The surface this binder covers is a largely hydrophobic patch of helices with an acidic side chain at its edge. It belongs to a HigA family addiction module antidote protein from Alphaproteobacteria, and a 92-residue minibinder starts out with three strands laid across it. All structures and binding effects here come from computational prediction rather than measurement.

Target sequence: MARSTAAVGPRDWLPNPTPADILLEDFLKPIGMSQTALAKAIGLPPRRINEIVRGKRAVSADIDLRLGRYWRLSDGFWLGLQNSYDLME

Starting binder: SLREEILELIRESLGELPRERDEPIFIVGIDVAGANVIVHVKLENGKLVDVFVRIINAGNLSEEQKEEIKNAVIEAVEEVVEEYREELEAAQ

Structure prediction before any mutation:
Amino acid sequence: MARSTAAVGPRDWLPNPTPADILLEDFLKPIGMSQTALAKAIGLPPRRINEIVRGKRAVSADIDLRLGRYWRLSDGFWLGLQNSYDLME
Amino acid sequence: SLREEILELIRESLGELPRERDEPIFIVGIDVAGANVIVHVKLENGKLVDVFVRIINAGNLSEEQKEEIKNAVIEAVEEVVEEYREELEAAQ
């Protein structure tokens, strides 16, 4: 049915996306979810999510686990992205 | 095999699709071959209408390996979603 044409588009070739970029572009925007709605869903203050999206706060282990439970991500998914980004800088 | 590994990961991640959220796009993240793979699964009326695959941290993968992973993920999603759809139809 919907075979093959899922675009491997410009986002695949972005040289070094931040965890903030990925959270905003690959998670929130595609499903139309606000930062406030996400914060409520995982039990955090909206300010915490906003700081992460703005690149002002790193993803902690606690937040990594909360996001993973919400979106079916492996434990350490966000921490791995964060570590990979830091090493490439 | 890589295809079998990916199928198992996708099946585990999509296991029981959450019905409470009624979201048009389900997001799955898996780690395979040293890369992080983000998958968007778009459903309409329980039917698969699109799959988007983004591969991250794939610096050690050739373009051929990336294409292999993408195709295996798409095939796995198609299989798992069809299994899920058949279960929903049987329950109605």

Each variant is made from the baseline, the best design so far, and its mutations carry forward only if it becomes the new baseline.

Do F26Y and I27V leave binding intact?

Prediction: Yes, essentially untouched. Binder position 26 makes no steady target contact with either ring, and the smaller Val27 still rests against target Phe27. The starting design remains the baseline.

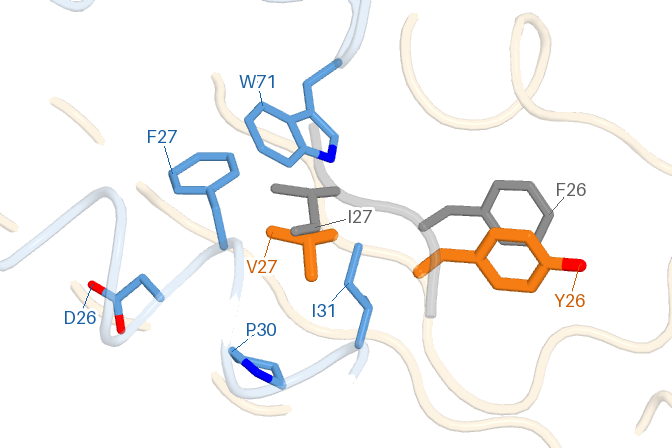
I27V and F26Y with target Phe27, Pro30 and Ile31; old side chains are gray, new ones orange and target residues blue. These views use one predicted model apiece and draw its polar contacts as dashes; a bond that most other predictions lack is treated as absent in the text.

Do H40F and F52R compromise recognition of the target?

Prediction: Yes, recognition is compromised. Binder His40 had hydrogen-bonded to the backbone of target Asp26 and leaned on Pro30, while binder Phe52 only grazed the target. Phenylalanine cannot make that bond, which may matter, but the variant cannot be placed reliably on the target, so the cause is uncertain.

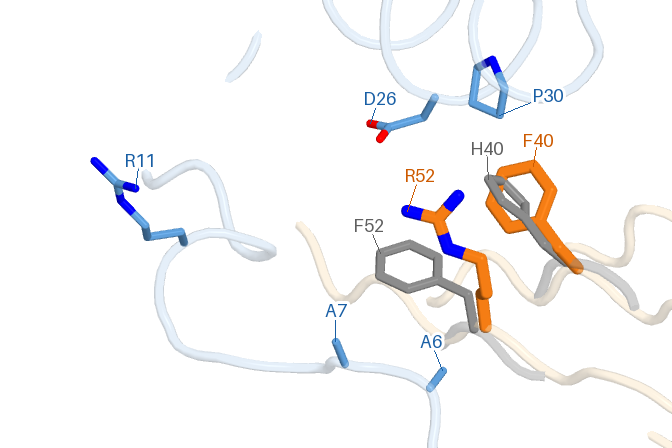
H40F and F52R with target Ala6, Ala7, Asp26 and Pro30.

Do P18L and I27V tighten or loosen the modelled complex?

Prediction: They tighten it greatly, giving a new baseline. Binder Val27 meets target Ile31 as well as Phe27. Leu18 makes no lasting contact, but its neighbours in the binder's first helix now engage target Arg72: Glu16 and Glu20 form salt bridges, and Leu17 lies against it. Removing a proline may let that helix settle against the target, though neither mutation is tested alone.

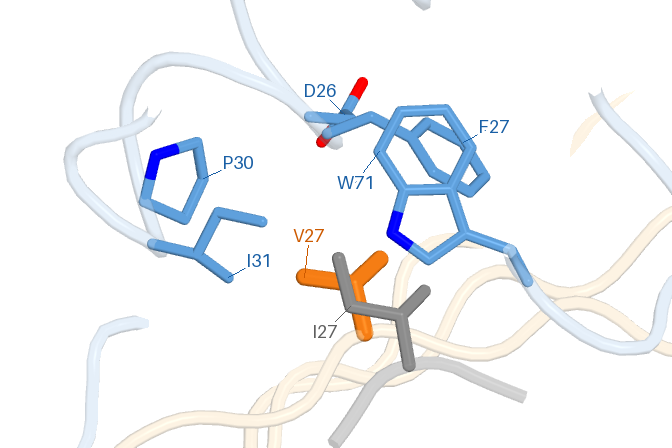
I27V with target Phe27, Ile31 and Trp71.

Do E12R and N36F hurt binding?

Prediction: No, they help, and both are kept. Binder position 12 only brushes target Arg72, before and after. On the second strand, Asn36 touched target Leu81, whereas Phe36 spreads across Phe77, Gly80 and Leu81. Covering that nonpolar surface plausibly helps the pair, even as hydrogen bonds to target Ser74 and Asp26 are lost elsewhere.

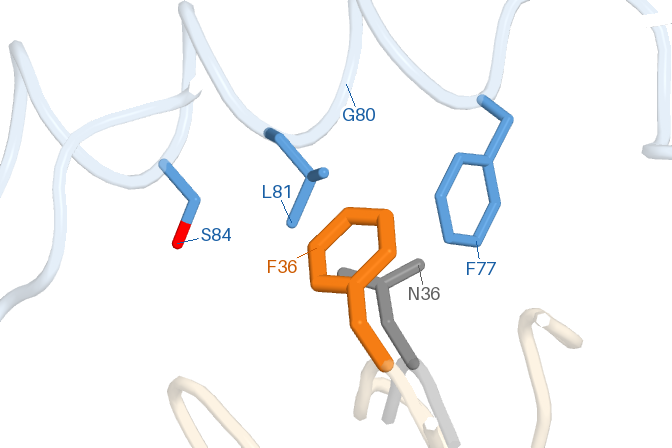
N36F with target Phe77, Gly80 and Leu81.

Do F26Y and V39A damage binding to the target?

Prediction: They don't; binding improves, and both join the baseline. Binder Phe26 had just grazed target Ile31, Tyr26 has no steady contact, and position 39 has none in either form. The contacts do not explain this gain.

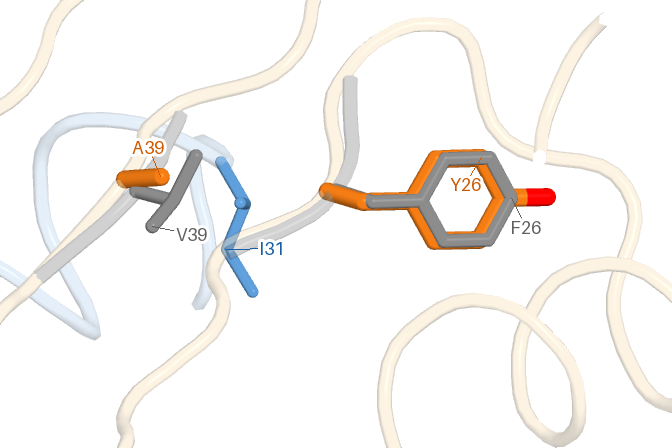
F26Y and V39A with target Ile31.

Does binding stay intact with S13Y and V27Y?

Prediction: No, it is badly impaired. Binder Val27 nestled among target Phe27, Ile31 and Trp71; tyrosine meets Phe27 and Pro30 instead. Binder position 13 moves from target Arg72 to Ser74, the pose shifts, and His40 loses its bond to the target backbone. Either new ring may be too large for its site.

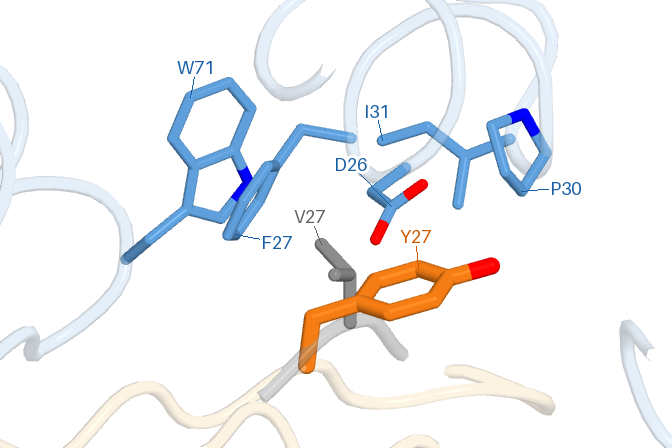
V27Y with target Phe27, Pro30, Ile31 and Trp71.

Is recognition compromised by I38K and V49S?

Prediction: Yes, severely. Binder Ile38 lay against target Asp26 and Phe27. Lysine gains a salt bridge to the aspartate but loses the ring, and the binder shifts, suggesting that a charge pair is a poor substitute for nonpolar packing here. Binder position 49 has no steady target contact, though serine there could affect the fold.

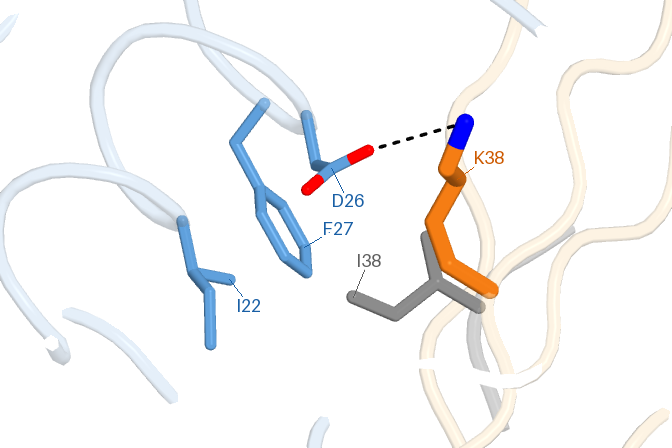
I38K with target Ile22, Asp26 and Phe27.

Is the modelled complex tighter or looser with F36V and I74E?

Prediction: Neither; it holds about as well, so the baseline stays. Although the pose shifts, binder Val36 retains target Phe77 and Leu81 while giving up Gly80, so a smaller hydrophobic residue seems adequate. Binder Glu74 loses the isoleucine's contact with target Arg3 and forms no steady salt bridge in return.

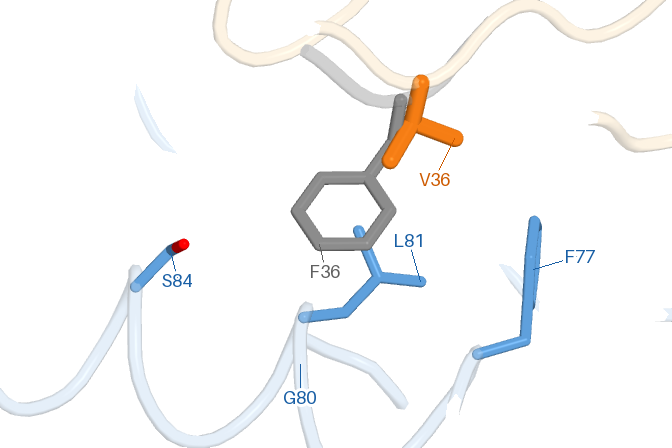
F36V with target Phe77, Gly80 and Leu81.

Does binding suffer with R21I and V51E?

Prediction: Yes, the pair hurts it. Arg21, in a binder loop, rested on target Tyr70 and hydrogen-bonded to its backbone; isoleucine does neither. Binder position 51 loses a faint touch on target Thr5. The cost could lie in either the altered loop or the new charge on the third strand.

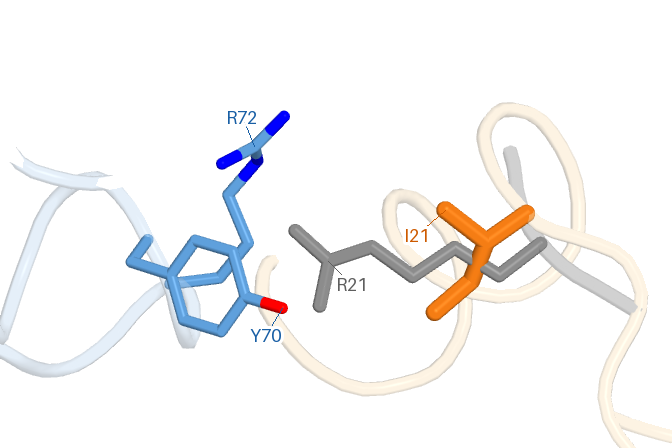
R21I with target Tyr70 and Arg72.

Is binding damaged by V27I and V51G?

Prediction: It isn't; binding is stable, and the baseline stands. Binder Ile27 keeps target Phe27 and Ile31 and trades Trp71 for Pro30, while Gly51 only skims the target's N-terminal segment. Both valine and isoleucine appear to suit binder position 27.

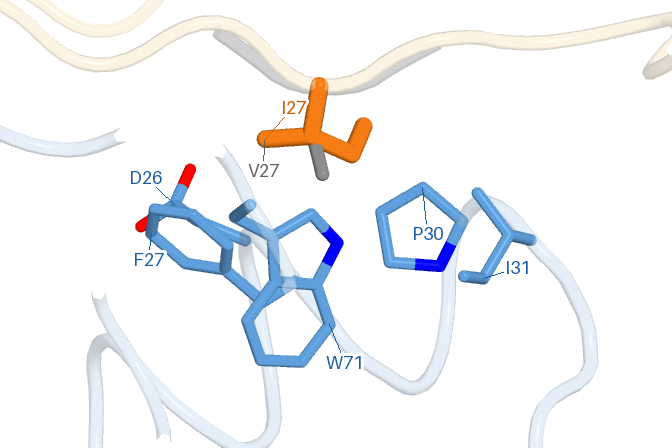
V27I with target Phe27, Pro30, Ile31 and Trp71.

Do F36Y and D50A leave binding intact?

Prediction: Yes, essentially untouched, and neither is kept. Binder Tyr36 covers target Phe77, Gly80 and Leu81 just as phenylalanine did, so its hydroxyl seems tolerated. Binder Ala50 picks up target Ala6, while binder Asn57 stops packing against target Ser84.

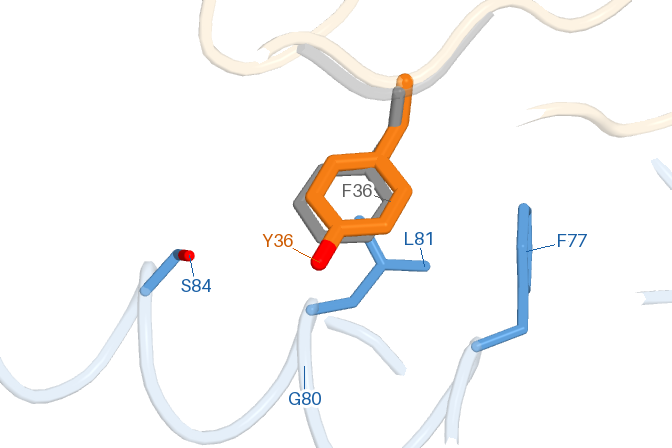
F36Y with target Phe77, Gly80, Leu81 and Ser84.

Do R21H and F52S compromise recognition?

Prediction: No, recognition is about the same, and the baseline is unchanged. Binder His21 loses the arginine's hold on target Tyr70, and Ser52 gives up only glancing contacts. The Tyr70 hydrogen bond therefore looks dispensable, and its loss alone is unlikely to explain the setback with R21I and V51E.

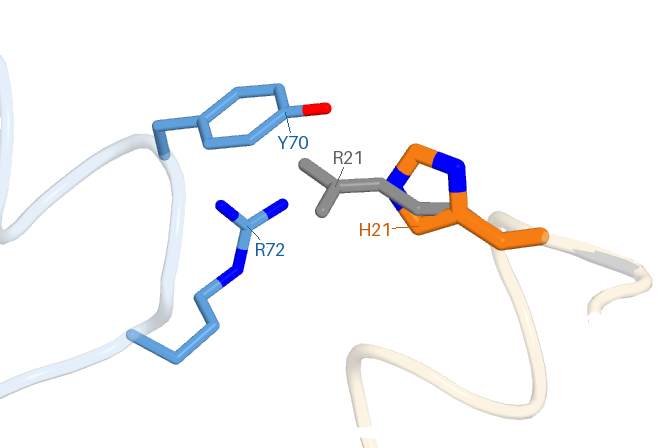
R21H with target Tyr70 and Arg72.

In the model, do I25K and I38V tighten or loosen the complex?

Prediction: Neither, so the baseline stays. Binder Lys25 still lies against target Ile31, presumably through the hydrocarbon part of its side chain. Binder Val38 keeps both target Asp26 and Phe27, preserving the nonpolar contact that lysine lost at this position.

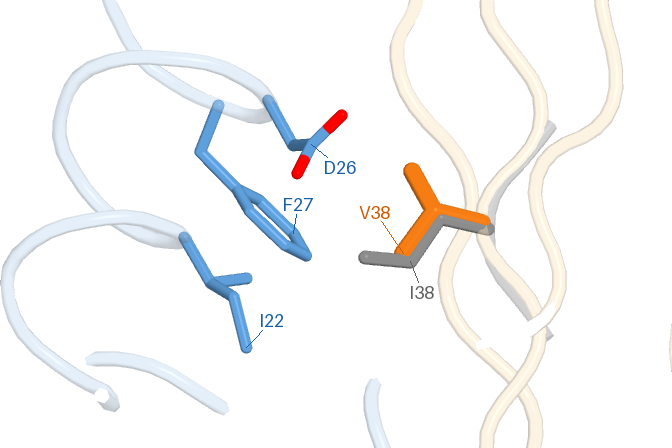
I38V with target Ile22, Asp26 and Phe27.

Do R21M and G29V hurt binding?

Prediction: Yes, badly. Gly29, on the binder's first strand, sat just within reach of target Leu73 and Phe77. Valine presses on both and on Phe27, but the pose shifts and packing against target Trp71 and Arg72 is lost. Binder Met21 also lets go of target Tyr70. Since histidine did that harmlessly, crowding at position 29 is a plausible cause.

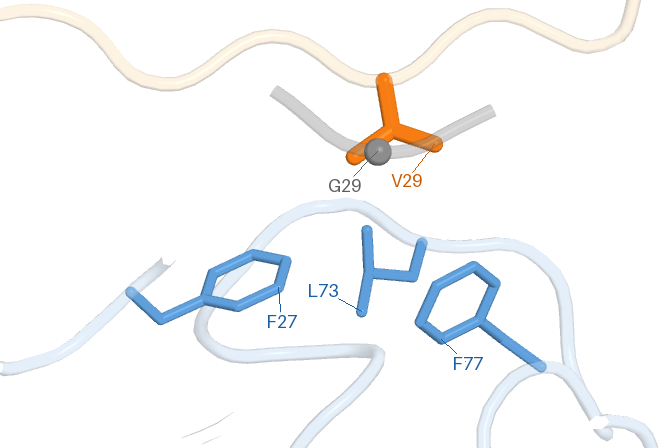
G29V with target Phe27, Leu73 and Phe77.

Do E20R and I30V damage binding?

Prediction: They do; binding suffers. Binder Glu20 formed a salt bridge with target Arg72. Its replacement still touches that arginine but brings positive charges together, which is probably unfavorable. Binder position 30 only brushes target Phe77 either way.

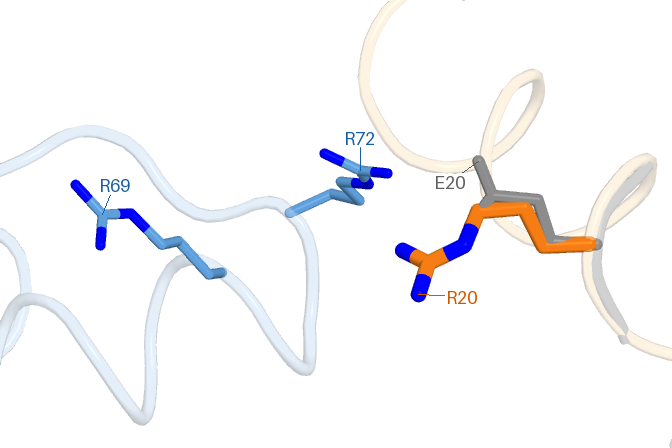
E20R with target Arg69 and Arg72.

Does binding stay intact with G29Y and I74W?

Prediction: No, it is greatly impaired. Binder Tyr29 leans on target Leu73 and Phe77, and Trp74 loses the contact with target Arg3. The pose shifts, and despite new polar contacts elsewhere, binder Leu17 and Val27 leave target Trp71. The resemblance to G29V suggests that bulk here props the proteins apart.

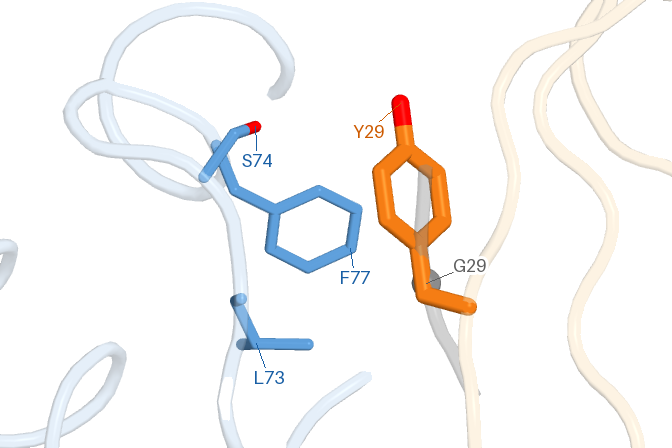
G29Y with target Leu73, Ser74 and Phe77.

Is recognition compromised by G29S and F36N?

Prediction: Yes, severely. Binder Ser29 touches target Phe77, while the polar Asn36 keeps Phe77 but leaves Gly80 and Leu81. The binder's first helix again loses packing against target Trp71 and Arg72. Even serine may be too much at position 29, though its effect cannot be separated from the loss of the ring at 36.

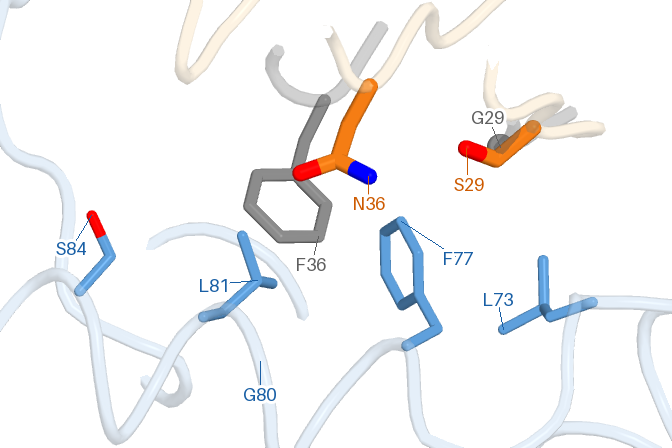
G29S and F36N with target Leu73, Phe77, Gly80 and Leu81.

Do S13Y and R54M tighten or loosen the modelled complex?

Prediction: They loosen it greatly. Arg54, on the binder's third strand, formed a salt bridge with target Asp26, which the uncharged methionine hardly reaches. Binder Tyr13 stays on target Arg72, but nearby packing against Arg72 and Trp71 falls away. The missing salt bridge may be costly, yet S13Y also featured in an earlier large loss, so either could be responsible.

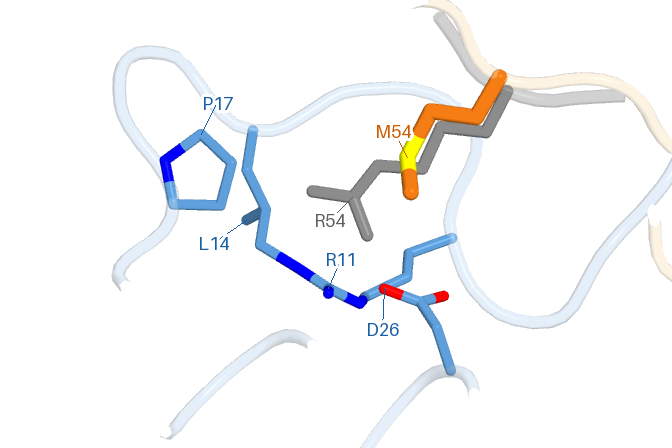
R54M with target Arg11, Leu14, Pro17 and Asp26.

Do F36Y and D50S hurt binding?

Prediction: No, binding is essentially unchanged, and neither is kept. Binder Tyr36 again matches phenylalanine's coverage of target Phe77, Gly80 and Leu81. Binder Ser50 adds only faint touches near the target's N-terminus, where aspartate had no steady contact.

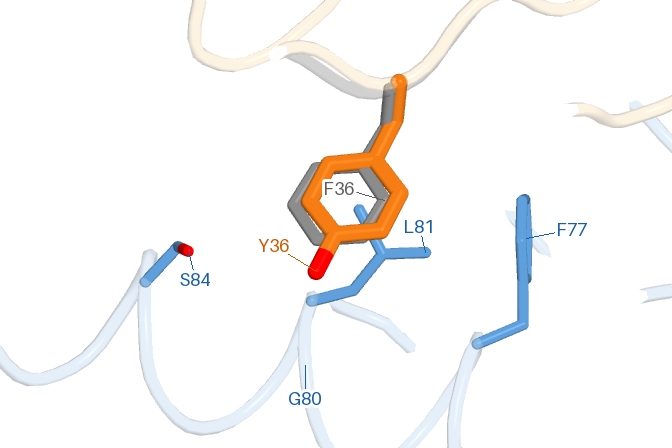
F36Y with target Phe77, Gly80, Leu81 and Ser84.

The best design overall carries E12R, P18L, F26Y, I27V, N36F and V39A. It is predicted to bind far better than the start, and its interface is modelled with confidence.

Final binder: SLREEILELIRRSLGELLRERDEPIYVVGIDVAGAFVIAHVKLENGKLVDVFVRIINAGNLSEEQKEEIKNAVIEAVEEVVEEYREELEAAQ

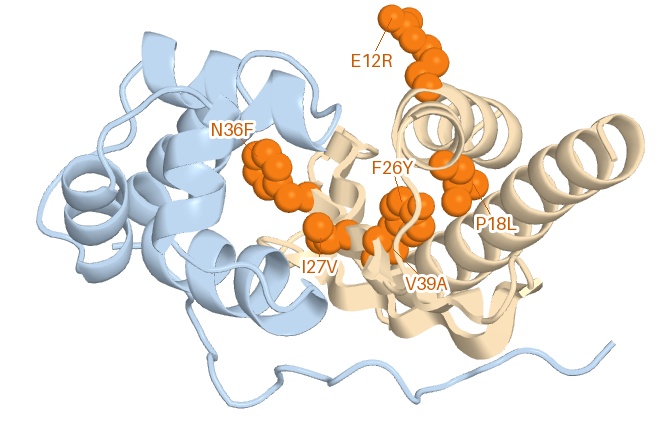
The whole final complex, with the target pale blue, the binder pale orange and side chains that differ from the start as orange spheres.

For this target, the predictions favor a close-fitting hydrophobic sheet with polar partners at its edges. Valine or isoleucine suits binder positions 27 and 38, around target Phe27. Phenylalanine, tyrosine or valine suits position 36, over target Phe77 and Leu81, and glycine is preferred at 29, facing target Leu73 and Phe77.

At one edge, the favored first helix has leucine rather than proline at 18, sets Leu17 against target Trp71, and offers Glu16 and Glu20 to target Arg72. At the other, binder His40 and Arg54 hold target Asp26 through a backbone hydrogen bond and a salt bridge.

Because the mutations come in pairs, the warnings are inferences. The predictions argue against enlarging binder position 29, putting tyrosine at 13 or 27, placing a positive charge at 20 or 38, and making 40 or 54 nonpolar. A new contact seems to be worth little here if it displaces the binder from those it already has.